Q: How does a small helical binder cover a patch of greasy phenylalanine and methionine side chains while accommodating the charged, polar rim around it? That is the problem at this site on a CopY family transcriptional regulator.

The target sequence: MSVKSLSHLEQLIMEIVWACGDCSVRDVVRKINLKKKLAYTTVATILSRLYQKGLVLKETHDSRLYYFPKISKVDYGKSAARSFMRQFFSSFGDSAVASFAQSIERLPKDKKKRLLKLLANPDENK

The starting minibinder: DKVFEEEFENLKRILGPNNEPLLRMRELHYEMKPLVKRLGEYERRERDGEKLSEEEREDAARIEKRLVEIFLEHEELSFEIVDQFDN

Co-folded model of the target and the binder:
């Protein structure tokens, strides 16, 4: 499974959405302009990109449009970390890992189990 | 490696620019790559029937030892990174 990377601006806005829980474009504009001056239309475009990436949802409540997280910050971070770890193991290749089997056997049981799971299913779909 | 650097930068934004386990994992990645490549060349030459010199066999043994150390350290750092999200 791979996680879609966020650009710097997408990250700043996504952080605001995670902190807000649910927020309008204006709410995000107000909060982001404390850090970086962005036009309303730029913020609206970025929120639309986050929606297209499947990271936020949008919903009308009391005749107002709100954006809110589809994935929690914690779950997104864990998915990004797992993807990063798979990059490292991919660089070793399956035969290189097999060569180090003795060293893998010396790991604590929980760490060994997690490692073998990563190596067995690098492309598992969610 | 473009994909590696993209994922590193993404995690750096999430965890902050001074996350020591993450910075160390990047160092290990760049140390590991040329070692894997050089060890792979030794293995290919032997598979093709070539006898390696004593010096080359000693270098391969040093590389294998270092790669095991890198692998174990990287795994420990990986668990530290994941644990940061649980707390």
């Amino acid at each position: 499974m791979s996680v879609k990377s966020l650009s710097h601006l997408e990250q700043l806005i996504m952080e605001i959405v995670w902190a807000c829980g649910d927020c309008s474009v204006r709410d995000v504009v107000r909060k982001i302009n404390l850090k970086k001056k962005l036009a309303y239309t730029t913020v609206a475009t970025i929120l639309s990109r986050l929606y297209q990436k499947g990271l936020v949802l949008k919903e009308t409540h009391d005749s107002r449009l709100y954006y809110f997280p589809k994935i929690s910050k914690v779950d997104y971070g864990k998915s990004a970390a797992r993807s990063f770890m798979r990059q490292f193991f991919s660089s070793f290749g399956d035969s290189a890992v097999a060569s180090f089997a003795q060293s893998i056997e010396r790991l604590p049981k929980d760490k060994k189990k997690r490692l073998l799971k990563l190596l067995a299913n690098p492309d598992e779909n969610k | 490696d473009k994909v590696f650097e993209e994922e590193f930068e993404n995690l750096k934004r999430i965890l902050g620019p001074n996350n020591e386990p993450l910075l160390r994992m990047r160092e290990l990645h760049y140390e590991m790559k040329p070692l894997v490549k050089r060890l792979g060349e030794y293995e290919r030459r032997e598979r093709d029937g070539e006898k390696l010199s004593e010096e080359e066999r000693e270098d391969a043994a040093r590389i294998e030892k270092r790669l095991v150390e890198i692998f174990l350290e990287h795994e420990e750092l990986s668990f530290e990174i994941v644990d940061q999200f649980d707390n």

A: Each step makes substitutions in the binder and compares the result with the incumbent, the best design so far. All structures and outcomes here are computed predictions, untested by experiment.

Q: Binder Val82, in helix 3, rests against target Met85. Is predicted binding weaker or stronger with valine 82 to methionine?

A: Stronger, and this becomes the incumbent. Methionine keeps that contact and adds target Lys78 and Arg82, probably because its longer, flexible chain can reach their hydrocarbon stems.

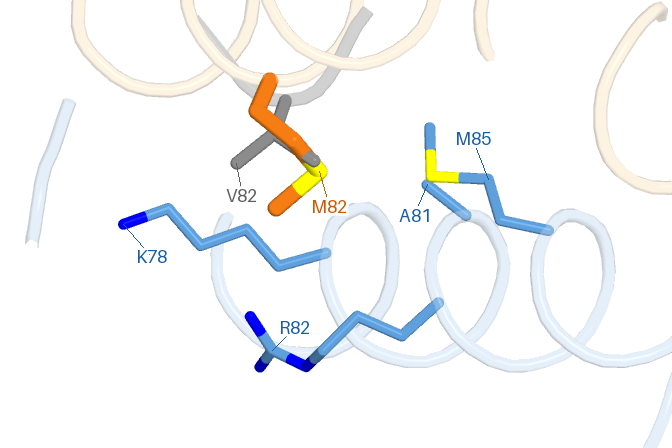
Valine 82 to methionine, with the old side chain gray, the new one orange, and target Lys78, Ala81, Arg82 and Met85 blue. Each close-up shows one of several predicted models, with close polar atoms joined by dashes; the text counts only contacts that most of the models share.

Q: Binder Glu7 hydrogen-bonds to target Ser83 and the Phe84 backbone, while binder Phe71 sits among target Phe89, Phe92 and Phe100. How does glutamate 7 to alanine with phenylalanine 71 to asparagine rate?

A: Equivalent in the prediction, so the incumbent stays. Alanine touches only target Phe84, and asparagine merely grazes the aromatic cluster. The contacts do not explain why these losses are tolerated.

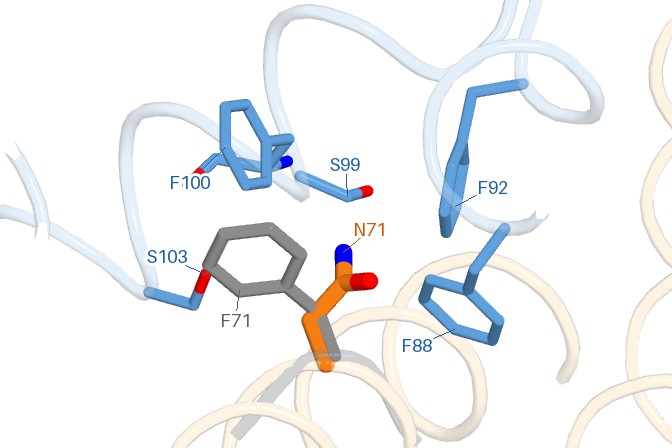
Phenylalanine 71 to asparagine, near target Phe88, Phe92 and Phe100.

Q: Does glutamate 7 to lysine, replacing that same hydrogen-bonding residue, leave modelled binding increased, decreased or unchanged?

A: Unchanged, and it is not kept. Lysine also bonds to target Ser83 and lies against Phe84 and Gln87, suggesting that either charge suits this spot.

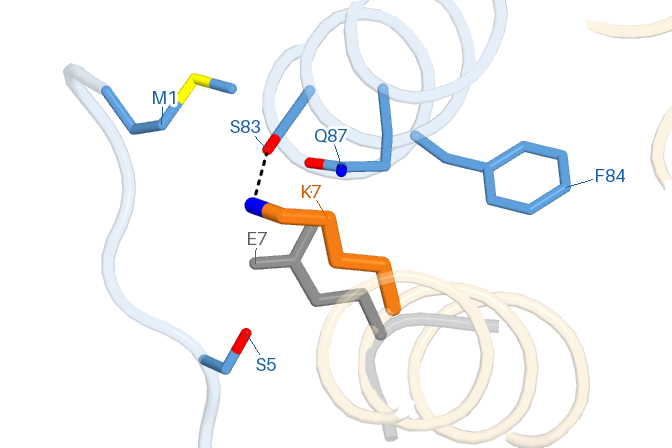
Glutamate 7 to lysine, beside target Ser83, Phe84 and Gln87.

Q: Binder His74, in helix 3, touches target Met85 and Phe88. Does affinity improve if histidine 74 to alanine accompanies glutamate 7 to lysine?

A: Yes, predicted affinity improves, and both carry forward. Alanine meets target Phe88 and Phe89, and binder Phe4 and Met25 now reach target Phe88 too. Since lysine alone is neutral, alanine likely makes the difference, perhaps by leaving room for the rings.

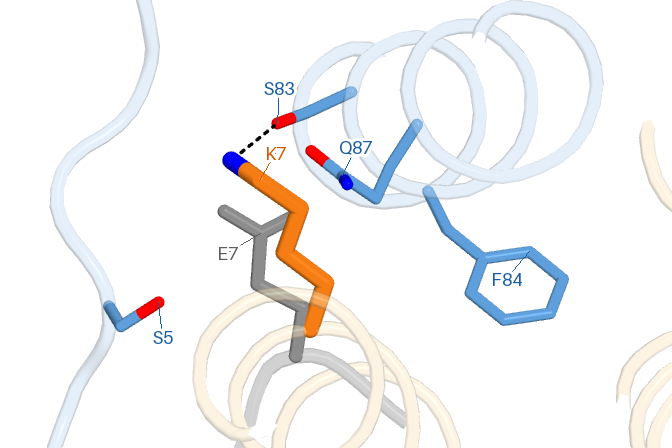
Glutamate 7 to lysine in the paired substitution, with target Ser83, Phe84 and Gln87.

Q: Binder Glu64 touches target Ser99 and hydrogen-bonds to Ser103. Weaker or stronger with glutamate 64 to aspartate?

A: Neither, as modelled, so the incumbent stands. The shorter acid keeps the bond to target Ser103 and adds one to the Phe100 backbone, apparently an even trade for the Ser99 contact.

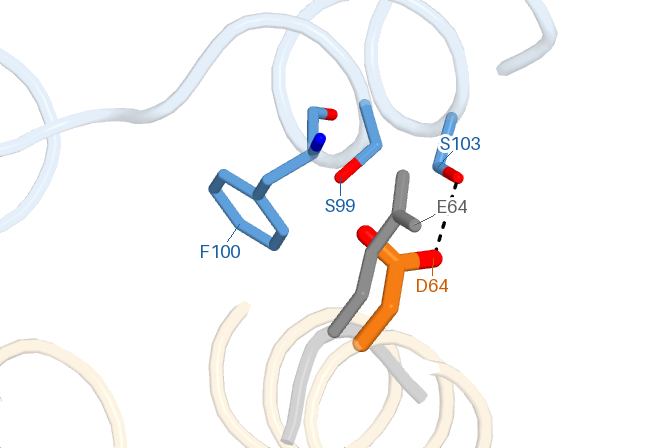
Glutamate 64 to aspartate, near target Ser99, Phe100 and Ser103.

Q: Binder Phe4 contacts target Phe84, Gln87 and Phe88, and binder Leu22 also meets that Phe84. Evaluate phenylalanine 4 to isoleucine with leucine 22 to tryptophan.

A: A worse binder by prediction, and both are dropped. Each still touches target Phe84, but isoleucine misses Phe88. Lost aromatic contact or crowding by tryptophan could be responsible.

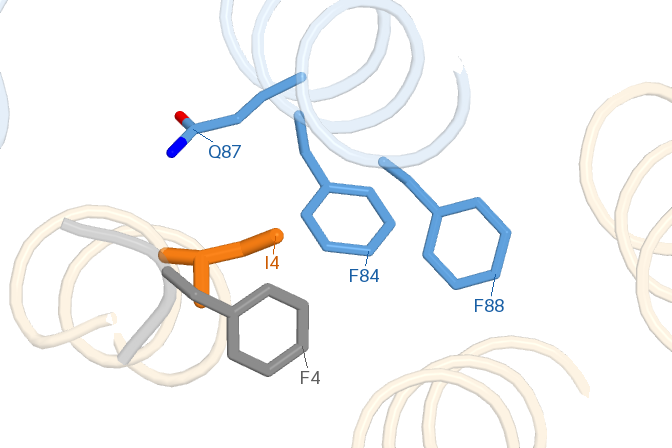
Phenylalanine 4 to isoleucine, facing target Phe84, Gln87 and Phe88.

Q: Binder Leu28, in helix 2, leans on target Phe88. Classify the effect of leucine 28 to valine.

A: Computed binding is unchanged, and leucine stays. Valine still reaches the ring, so a shorter hydrophobic group seems sufficient.

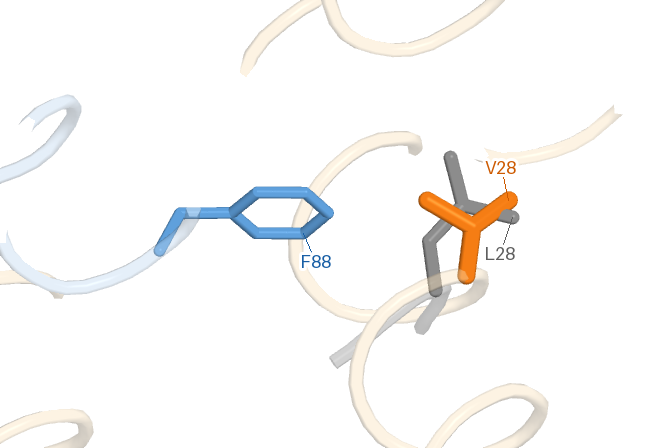
Leucine 28 to valine, beside target Phe88.

Q: Binder Glu43 skims target Ser95 through Ala98, and binder Ala74 sits against target Phe88 and Phe89. Does glutamate 43 to isoleucine with alanine 74 to isoleucine improve affinity?

A: No, predicted affinity drops, and the incumbent holds. Binder Ile43 only brushes target Ser99. Binder Ile74 retains both rings, but three other binder residues lose contacts. Crowding at 74 would fit the earlier gain with alanine, though neither substitution is isolated.

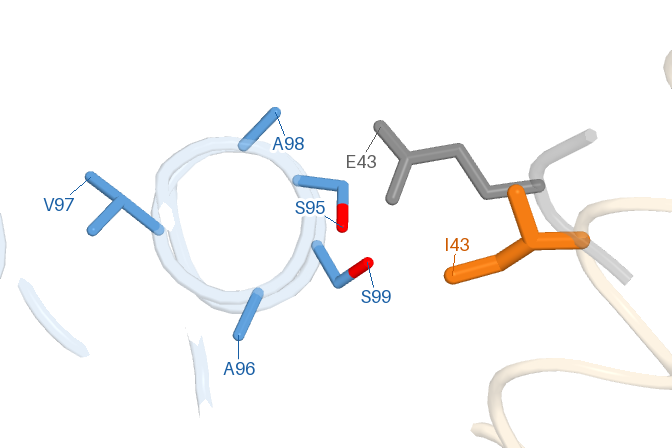
Glutamate 43 to isoleucine, near target Ser95 through Ser99.

Q: Binder Met25 touches target Phe84 and shares target Phe88 with binder Leu28. Weaker or stronger with methionine 25 to tyrosine and leucine 28 to arginine?

A: Neither, by prediction, so they are set aside. Tyrosine adds target Met85, while arginine hardly reaches Phe88. A gain and a loss may cancel.

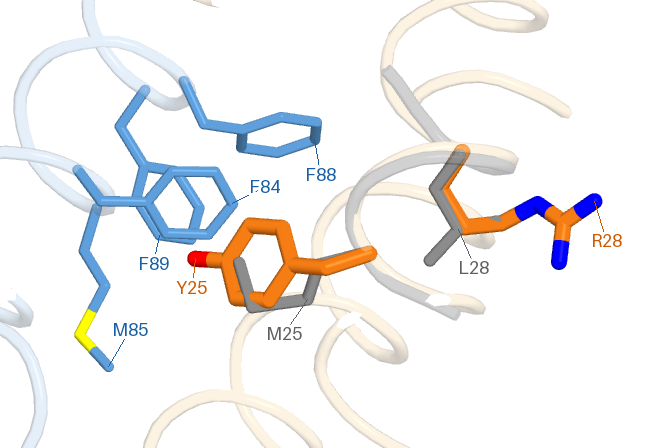
Methionine 25 to tyrosine and leucine 28 to arginine, with target Phe84, Met85 and Phe88.

Q: Binder Ser78 contacts target Met85, and binder Glu43 remains at the fringe. How does glutamate 43 to glycine with serine 78 to glutamine compare?

A: Equivalent as modelled, and not retained. Glycine has no lasting contact and glutamine still meets target Met85, so the pair seems to add little.

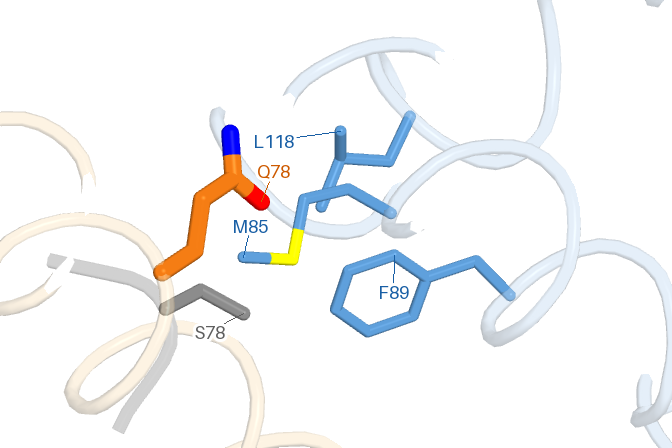
Serine 78 to glutamine, near target Met85, Phe89 and Leu118.

Q: Binder Arg13 bonds to the target's Leu6 backbone and touches His8 and Gln11. Binder Glu75 contacts target Leu115. What is the effect of arginine 13 to lysine with glutamate 75 to threonine?

A: Predicted binding increases, giving a new incumbent. Lysine keeps only the backbone bond, threonine adds target Leu107, and binder Glu76 gains target Lys111. Threonine's methyl group may suit the two leucines better than a carboxylate does, but the credit belongs to the pair.

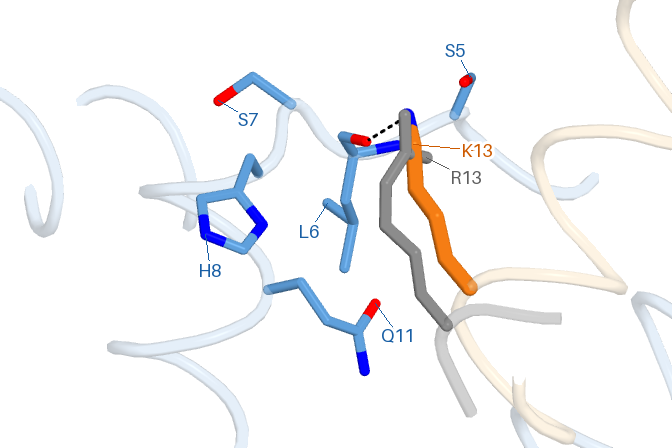
Arginine 13 to lysine, beside target Leu6, His8 and Gln11.

Q: Binder Phe79 lies against target Lys111, Arg114 and Leu115. Does phenylalanine 79 to histidine raise affinity?

A: No, expected affinity drops, so phenylalanine stays. Histidine keeps the two basic neighbours but loses target Leu115. Its smaller, more polar ring probably covers that leucine poorly.

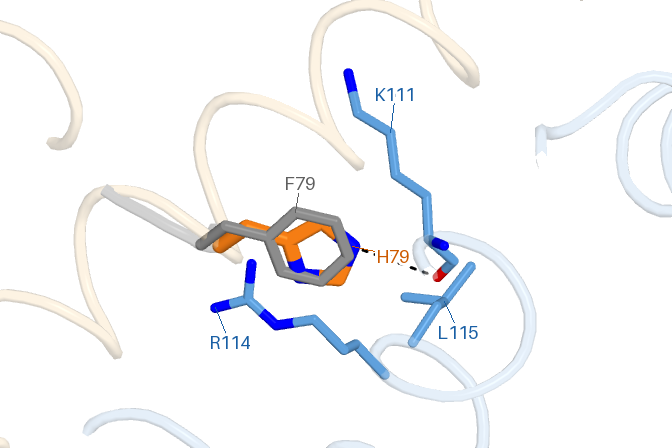
Phenylalanine 79 to histidine, with target Lys111, Arg114 and Leu115.

Q: Binder Val36 touches target Ser95, and binder Asp86 forms a salt bridge with target Lys78. Weaker or stronger with valine 36 to alanine and aspartate 86 to asparagine?

A: Neither, in the prediction, and the incumbent remains. Alanine's backbone bonds to target Ser95, while asparagine gives up the salt bridge. That bridge may be worth little, or new hydrogen bonds may compensate.

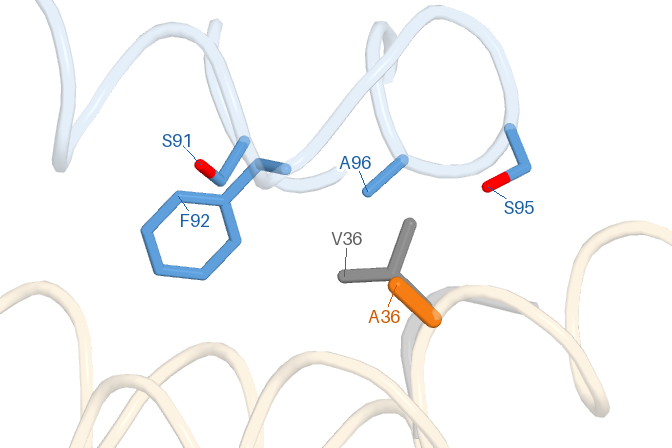
Valine 36 to alanine, near target Ser91, Phe92 and Ser95.

Q: Binder Lys7 bonds to target Ser83 and touches Phe84 and Gln87. Is lysine 7 to tryptophan better, worse or equivalent?

A: Equivalent as computed, so lysine stays. Tryptophan spreads over target Val3, Lys4, Ser5, Ala80, Ser83 and Phe84, but the Ser83 bond goes, as does binder Lys13's bond to the target backbone. Those losses may offset the wider coverage.

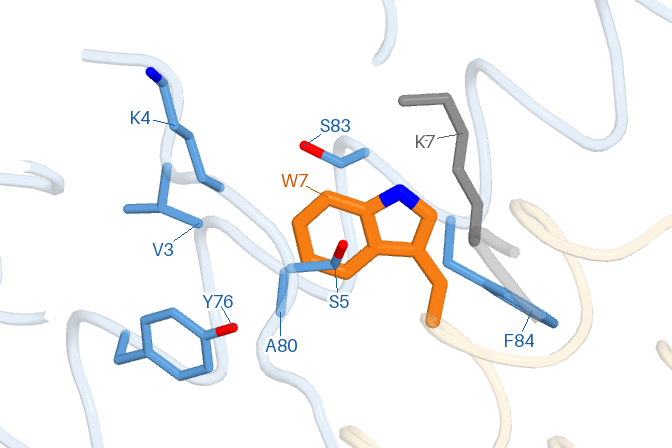
Lysine 7 to tryptophan, among target Val3, Lys4, Ser5, Ser83 and Phe84.

Q: Binder Val3 meets target Gln87. How would you classify valine 3 to glutamate?

A: Predicted binding is unchanged, and valine remains. Glutamate touches the same residue, presumably at an edge where water can accommodate its charge.

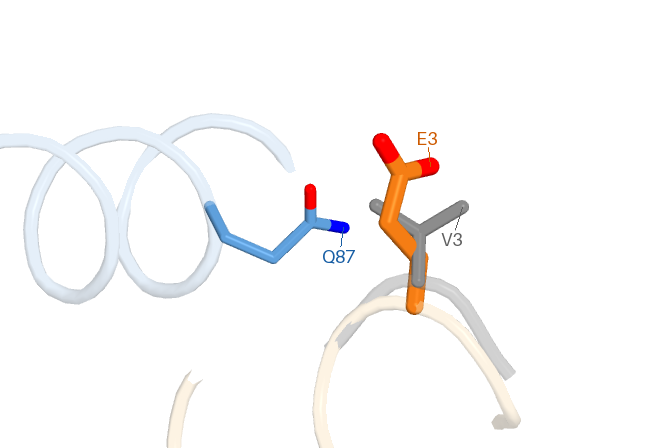
Valine 3 to glutamate, beside target Gln87.

Q: Binder Phe8 rests on target Phe84, and binder His29 on target Phe88. Does phenylalanine 8 to tyrosine with histidine 29 to arginine improve affinity?

A: No, modelled affinity is steady, and neither is adopted. Both contacts persist, and arginine adds a hydrogen bond to target Ser91, which may only replace one to water.

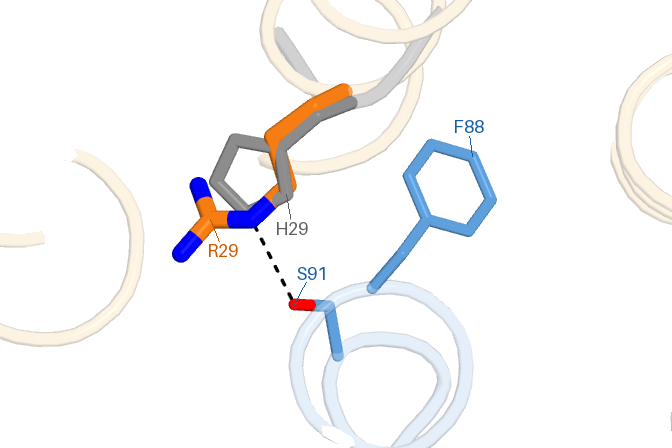
Histidine 29 to arginine, with target Phe88 and Ser91.

Q: Binder Lys33 has no consistent partner, and binder Leu39 just grazes target Ser95 and Ser99. Weaker or stronger with lysine 33 to asparagine and leucine 39 to threonine?

A: Neither, as predicted, so the incumbent stays. Asparagine brushes target Ser91 and threonine makes no stable contact. Both seem too peripheral to matter much.

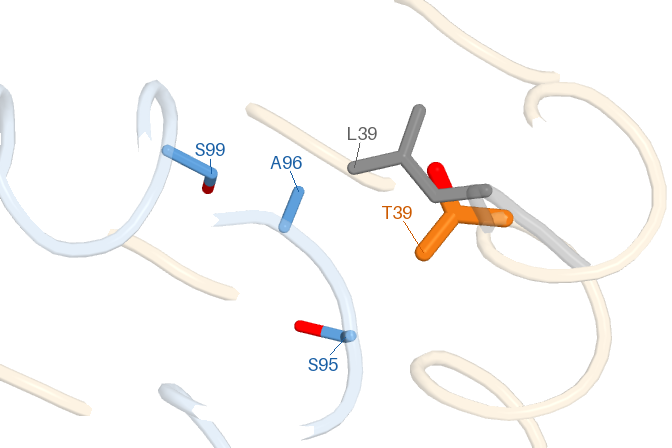
Leucine 39 to threonine, near target Ser95, Ala96 and Ser99.

Q: Which design is best overall?

A: The one combining glutamate 7 to lysine, arginine 13 to lysine, histidine 74 to alanine, glutamate 75 to threonine and valine 82 to methionine. It is predicted to be far better than the start, with a confidently modelled interface.

Its sequence: DKVFEEKFENLKKILGPNNEPLLRMRELHYEMKPLVKRLGEYERRERDGEKLSEEEREDAARIEKRLVEIFLEATELSFEIMDQFDN

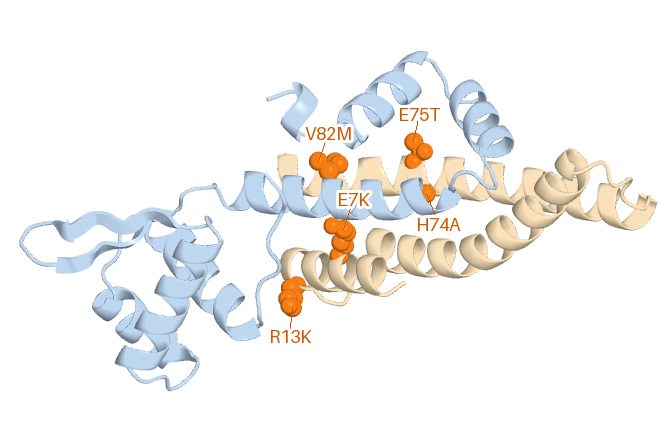
The final complex, with the target pale blue, the binder pale orange, and side chains that differ from the start as orange spheres.

Q: What does this target want from a binder?

A: The predictions favor fitted hydrophobic coverage. Binder Phe4, Phe8, Leu11, Leu22 and Met25 surround target Phe84. Along binder helix 3, they favor a small residue at 74, a nonpolar ring at 79 and a long, flexible chain at 82. Threonine at 75 is favored together with lysine at 13. Binder Phe71 touches much of the site, although its replacement is tolerated in one pairing.

At the rim, binder positions 3, 7 and 64 accept alternatives, and extra contacts there bring no predicted gain. The things to avoid are histidine at 79 and, with less certainty because they come from paired substitutions, bulk at 74, losing the ring at 4 and tryptophan at 22.